# How side-chain replacements shape a minibinder for a DUF6950 protein

The binder covers a largely nonpolar patch where a helix, strands and loops meet on its target, a DUF6950 domain-containing protein from Rhizobiaceae.

Target sequence: MELLEFLSLPHRFRWGGVGGDDCTTFCATWINRRWGFDPALNYRGSYTSKEGADAILAEAGGIVGFAEQILSPRKFLRTDAPHDGDVGVVLAPIGGEFAEVSAIRFGPLWAVLGPRGASAKALQHVAAWRYSP

Starting binder, 82 residues: SVDEKEVKELVEEVLEEYGKMNLDMDNQLDREIYELTKELRRVYHELKHAKLGKEKKDEDISKLYFLVVELRGKFKERKAAQ

Predicted structure:
């Protein structure tokens, strides 16, 4: 599935990424639709809340640590110059503060799935990874 | 990536469909459609009329495409709720 087709799908927000996606499983679903493997497979349905997601991320040392843990075994390499379809961690404004969230590169923007749906904005990335098989 | 001509055609299709709607501003979905369409029109006007550098132009094209994607999803949701 190509990036534009994926972004046009109905994306429902759901903690745990079963019957929908959260901000993290959104990127895993993209990888699965594009390349046929789900780097978040073992985590889907293992949590049903923000607190459950936060606990998993904390054990991995944060979102960047978690992404590195699940992506590097799958031939994802860090990149400083993201391209369309790369996945990353960006700084997004949430409740008047910036928080790290998972995102998909789309042109000069980053697509993010939140409780109110998917959006794409010009955001600063903290890290980015490219599938390099 | 999406080219400028393609995105303009998609925007015009969305605006045509929007123009056929009788929105209920007491309905949250209809308020969201209204606000997204307002932003779509603002960015579309900027793309058509402002002198933009390549970087800003590419940004506006990508914004318009994503706004089209968002609006089409909400149009489908609205039809399913009727």

The binder's third helix lays Ser62, Lys63, Tyr65, Phe66 and Val69 against this patch. Each variant is made from and compared with the baseline, the best design so far. All structures and binding effects here are computed, and only experiments could confirm them.

## 1. Ser62→Gln + Phe66→Met

What happens with flexible side chains at two interface positions? Predicted binding is reduced. In the baseline, Ser62 meets target Pro108 and Leu109, while Phe66 lies against target Leu7, Phe106, Ala111 and Ala118 through Ala120. The variant cannot be placed reliably, and neither replacement can be blamed alone.

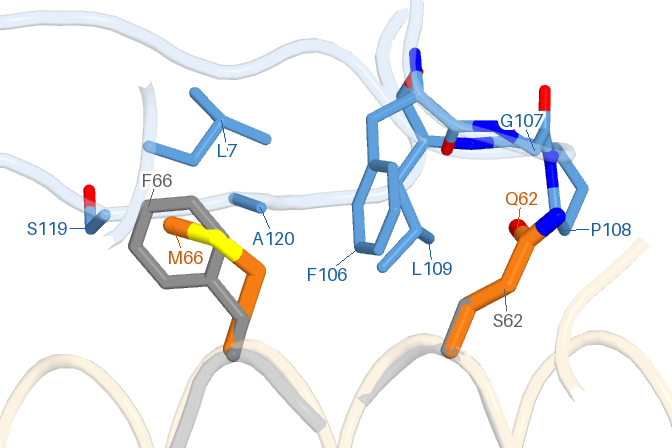
Ser62→Gln + Phe66→Met overlaid on the baseline pose near Leu7, Phe106 and Pro108, with old side chains gray, new ones orange and target residues blue. These views use one predicted model apiece and draw its polar contacts as dashes; a bond that most other predictions lack is treated as absent in the text.

## 2. Lys74→Leu

Does leucine suit the edge of the interface? The variant scores below the baseline. Lys74 only grazes target Arg116, and although leucine removes a positive charge near that arginine, the binder's placement becomes uncertain. The contacts do not explain why.

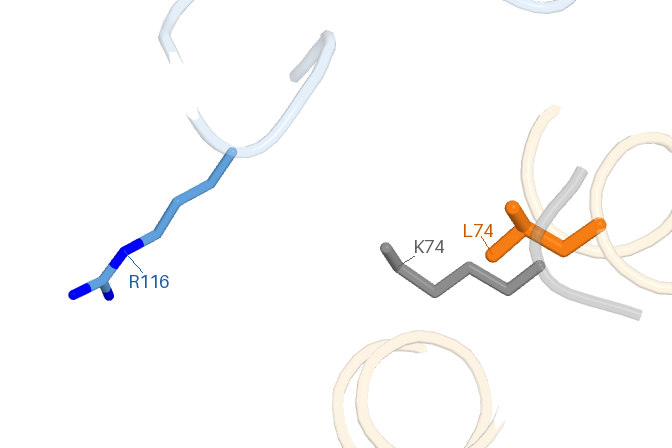
Lys74→Leu beside target Arg116.

## 3. Val2→Ile + Val69→His

Can two valines give way to larger residues? The pair is expected to hurt. Val2, in a loop, has no lasting target contact, whereas Val69 rests on target Ser8. Histidine may crowd the target helix, but it is not tested alone and the variant has no dependable docking.

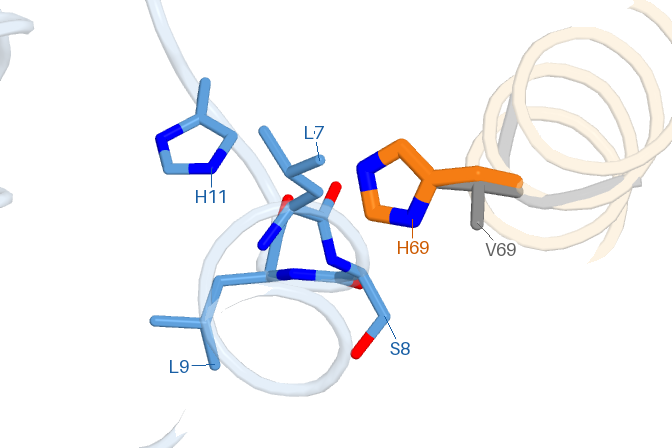
Val69→His overlaid on the baseline pose near target Leu7 and Ser8.

## 4. Ser62→Leu

How does a large nonpolar residue fare at position 62? It is inferior by the score. Serine fits against target Pro108 and Leu109, while leucine leaves the complex poorly defined. Those neighbors are nonpolar, so size is a likelier problem than chemistry.

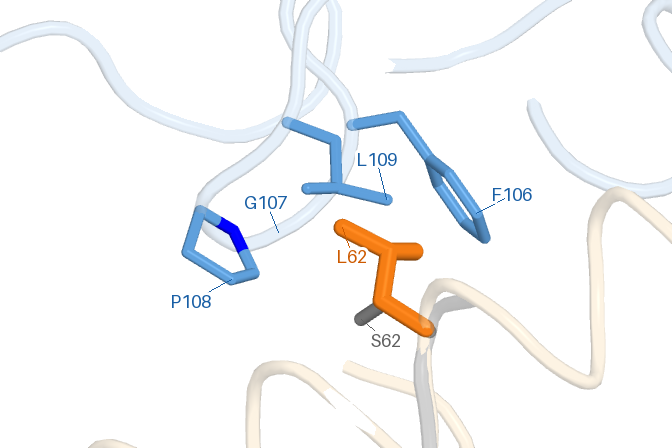
Ser62→Leu overlaid on the baseline pose beside target Pro108 and Leu109.

## 5. Glu59→Trp

What does tryptophan do a helical turn earlier? It reduces predicted binding. Glu59 lightly brushes target Pro108, Leu109 and Ala122, and the variant finds no convincing position. The ring may be too bulky, or the lost charge may matter.

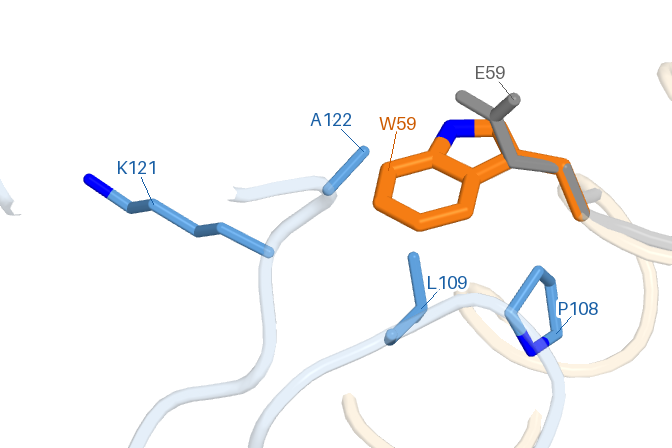
Glu59→Trp overlaid on the baseline pose near target Pro108, Leu109 and Ala122.

## 6. Ser1→Glu

Does a negative charge on the first residue matter? This variant scores below the baseline. Ser1 makes no consistent target contact and the variant's docking is uncertain, so the contacts offer no explanation.

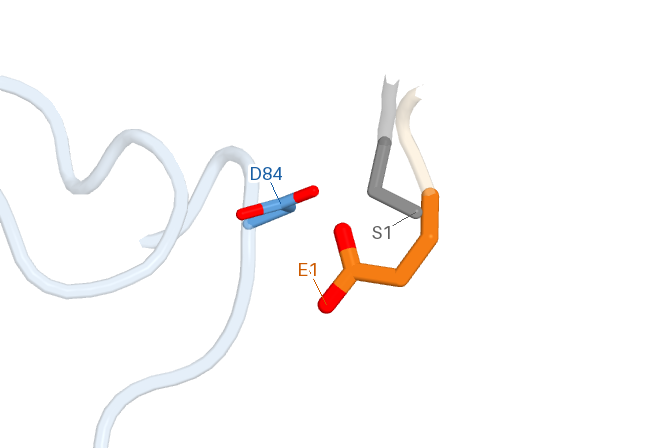
Ser1→Glu shown with target Asp84.

## 7. Phe66→Leu

Can leucine stand in for the aromatic ring? Predicted binding is reduced. Phe66 spans target Leu7 on the helix and strand residues including Phe106 and Ala120. With leucine no reliable arrangement emerges, perhaps because it covers too little of that surface.

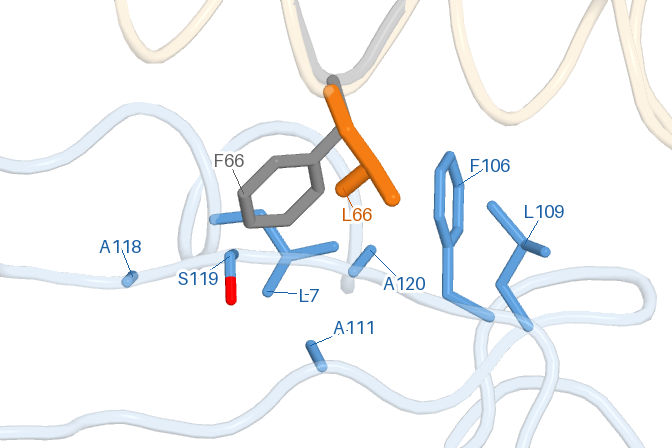
Phe66→Leu overlaid on the baseline pose among target Leu7, Phe106 and Ala120.

## 8. Val2→Leu + Asp58→Pro

What about leucine in the opening loop and proline in the third helix? Together they are expected to hurt. Val2 has no regular target partner, Asp58 just reaches target Pro108, and the variant's position is unresolved. Proline could disturb the helix, though its effect is not isolated.

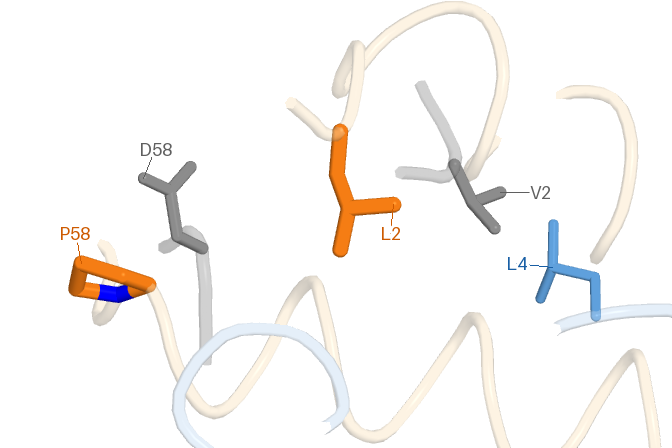
Val2→Leu + Asp58→Pro shown with target Leu4.

## 9. Lys63→Glu

What follows from reversing the charge at position 63? Predicted binding is greatly improved, and this variant replaces the starting design as the baseline. Lysine lies against target Leu109, whereas glutamate meets target Lys121 and forms a salt bridge with it.

Binder Glu39, on the second helix, also gains a bridge to that lysine, and binder Glu59 settles against target Ala122. Pairing the target's positive charge with two acids probably outweighs the new closeness of binder Arg42, which is also positive.

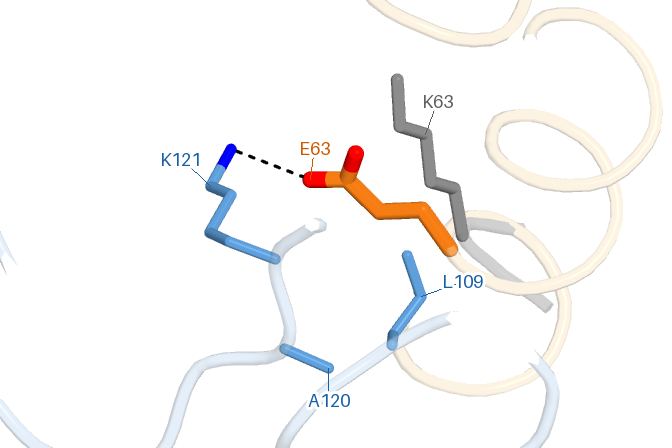
Lys63→Glu near target Leu109, Ala120 and Lys121.

## 10. Phe66→Ile

Will the new baseline accept isoleucine at position 66? The variant scores far below it. The ring's contacts with target Leu7, Phe106 and Ala118 through Ala120 give way to an ill-defined complex. As with leucine, a nonpolar side chain seems insufficient without phenylalanine's broad, flat shape.

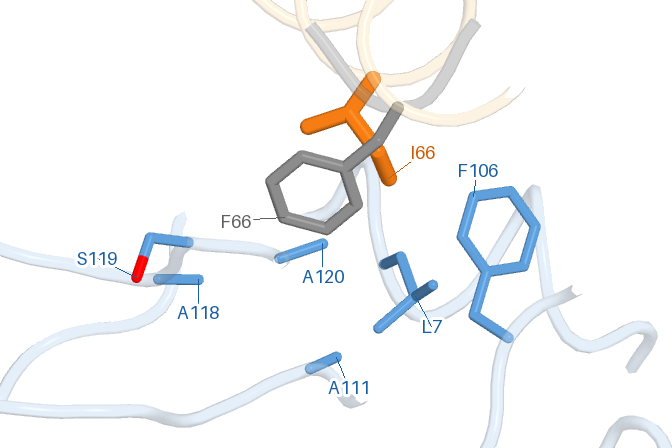
Phe66→Ile among target Leu7, Phe106 and Ala118.

## 11. Glu63→Tyr

How does an aromatic residue compare with the acid at position 63? It is inferior by the score. Tyrosine leans on target Leu109, as the original lysine does, and target Lys121 loses its bridges to both binder positions 63 and 39. Binder Arg42 is no longer close to that lysine, but this relief apparently does not compensate.

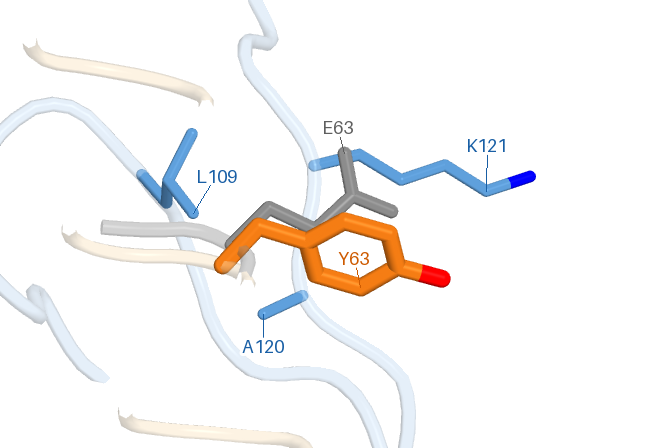
Glu63→Tyr near target Leu109 and Lys121.

## 12. Glu77→Asp

Is a shorter acid equivalent at position 77? Predicted binding is reduced. Both side chains carry the same charge and make only glancing contact with target Pro10, so the contacts leave the result unexplained. Aspartate's weaker preference for helices is one possible cause.

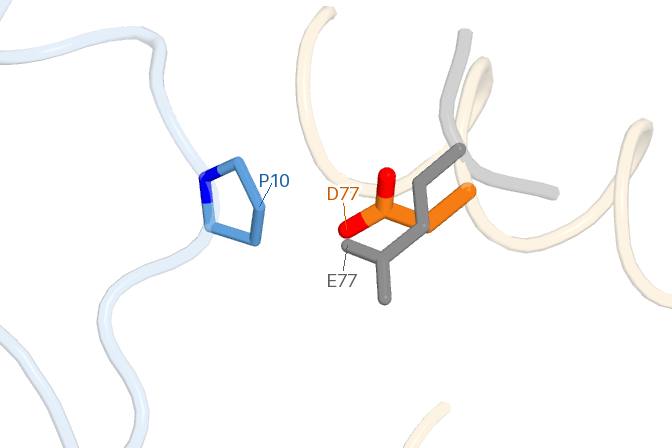
Glu77→Asp beside target Pro10.

## 13. Glu39→Leu

What if the second helix trades an acid for leucine? That is expected to hurt greatly. Leucine cannot reproduce the salt bridge from Glu39 to target Lys121, and the binder no longer docks with any certainty. This suggests that Glu63 needs the second acid's support.

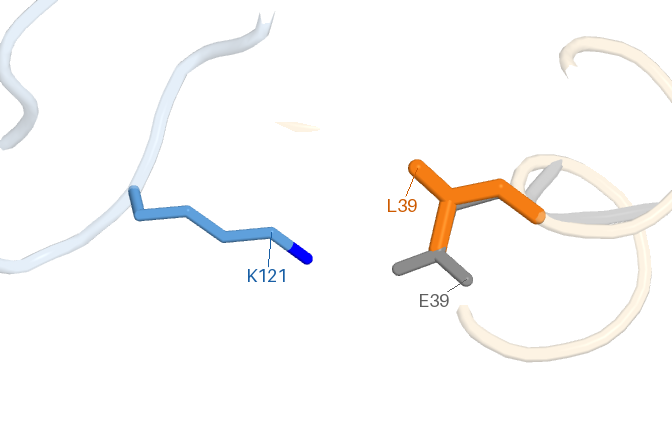
Glu39→Leu overlaid on the baseline pose beside target Lys121.

## 14. Lys56→Glu

What does a charge reversal do at position 56? The variant scores below the baseline. Neither residue keeps contact with the target, so the cause is unclear, but extra negative charge is evidently not favored everywhere.

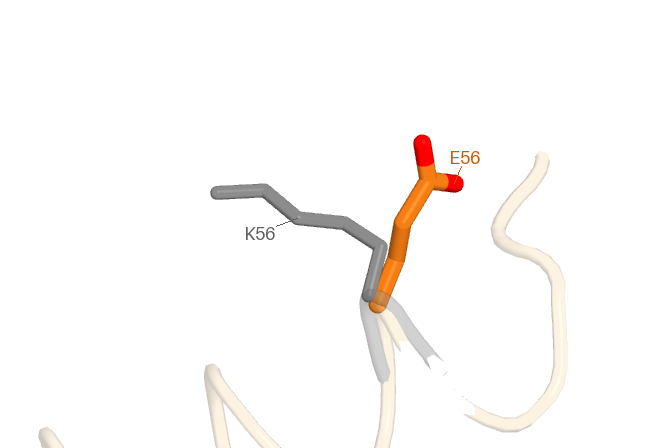
Lys56→Glu, with no target residue near enough to draw.

## 15. Gly73→Asn

How does adding a polar side chain at position 73 turn out? Predicted binding is sharply reduced. Glycine skims target Ser8, while asparagine hydrogen-bonds to its backbone. However, binder Glu63 loses its close packing with target Lys121, and binder Val69 loses contact with target Leu7. The added bulk may shift the helix, costing more than the hydrogen bond returns.

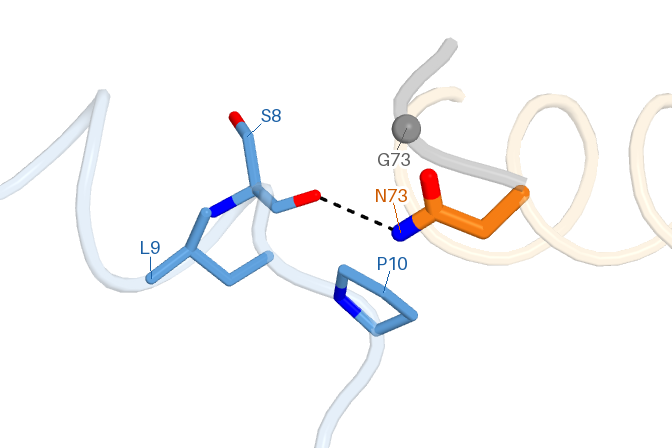
Gly73→Asn near target Ser8, Leu9 and Pro10.

## 16. Asp3→Ser + Ser62→Ala

What comes of two smaller side chains? The pair is superior by the score, and both carry forward into the baseline. Position 3 has no persistent target contact before or after, while Ala62 keeps serine's contacts with target Pro108 and Leu109. Small, nonpolar and helix-favoring, alanine plausibly suits this spot, although the gain cannot be assigned to either replacement alone.

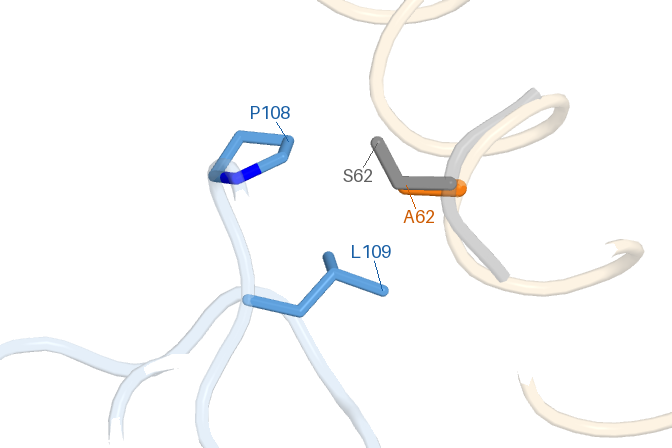
Ser62→Ala beside target Pro108 and Leu109.

## 17. Glu70→Val

Does valine suit position 70, a turn beyond Phe66? Predicted binding is improved, making this the new baseline. Glutamate lightly touches target Leu7, Ser8 and Ala118, while valine brushes only Leu7, and binder Phe66 regains its contact with target Ala111. Removing a charge beside the nonpolar patch may let the ring sit more snugly.

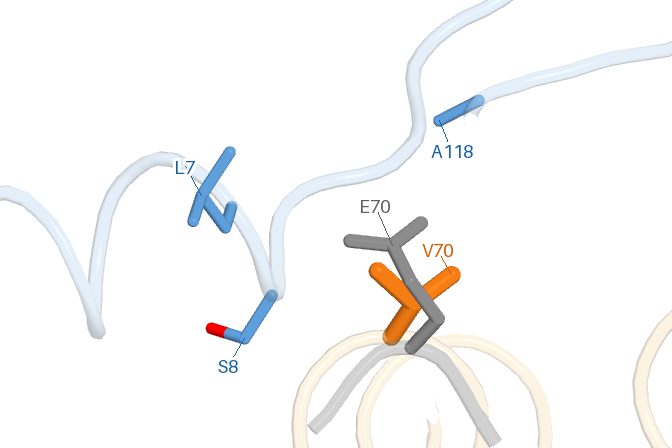
Glu70→Val near target Leu7, Ser8 and Ala118.

## 18. Val69→Ile

Does one more carbon at position 69 make a difference? Predicted binding is essentially unchanged, so valine stays. Both residues rest against target Leu4, Leu7 and Ser8, suggesting that either branched side chain fills the space adequately.

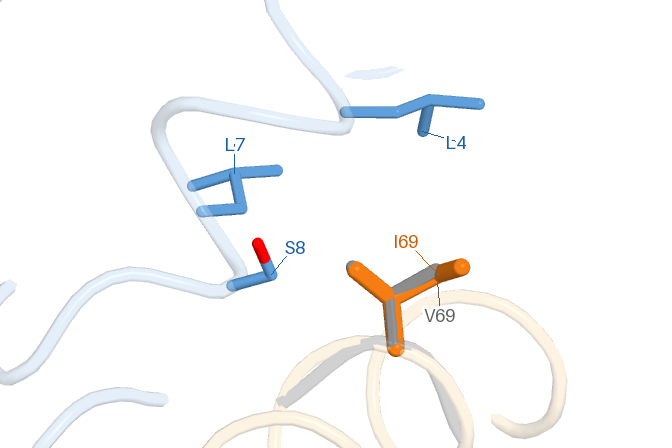
Val69→Ile against target Leu4, Leu7 and Ser8.

## What does this target want from a binder?

The best design is variant 17, which scores far above the start and carries Asp3→Ser + Ser62→Ala + Lys63→Glu + Glu70→Val. Its interface is predicted with confidence.

Final sequence: SVSEKEVKELVEEVLEEYGKMNLDMDNQLDREIYELTKELRRVYHELKHAKLGKEKKDEDIAELYFLVVVLRGKFKERKAAQ

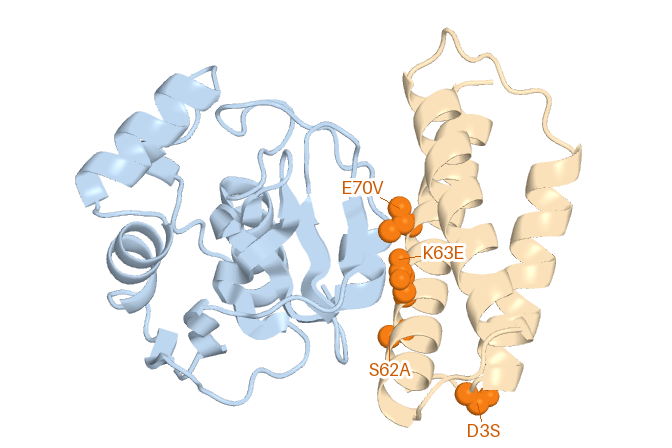
The whole final complex, with the target pale blue, the binder pale orange and side chains that differ from the start as orange spheres.

The predictions favor a nonpolar center built around binder Phe66, whose ring spans the target's helix and strands. Beside it, binder Tyr65 covers target Leu4, and valine or isoleucine serves at position 69. They also favor a small residue at position 62, facing target Pro108 and Leu109, and valine over glutamate at position 70.

Around that center, they favor acids that reach the target's positive charges. Binder Glu39 and Glu63 both pair with target Lys121. In the final model, binder Glu77 lies on target Pro10 and bridges to target Arg12, while binder Glu59 rests against target Pro108, Leu109 and Ala122.

The computed results argue against aliphatic substitutes for Phe66, removing either acid at 39 or 63, shortening Glu77, and placing bulky residues at 59 or 62. At position 73 they prefer glycine to asparagine, even though asparagine adds a hydrogen bond.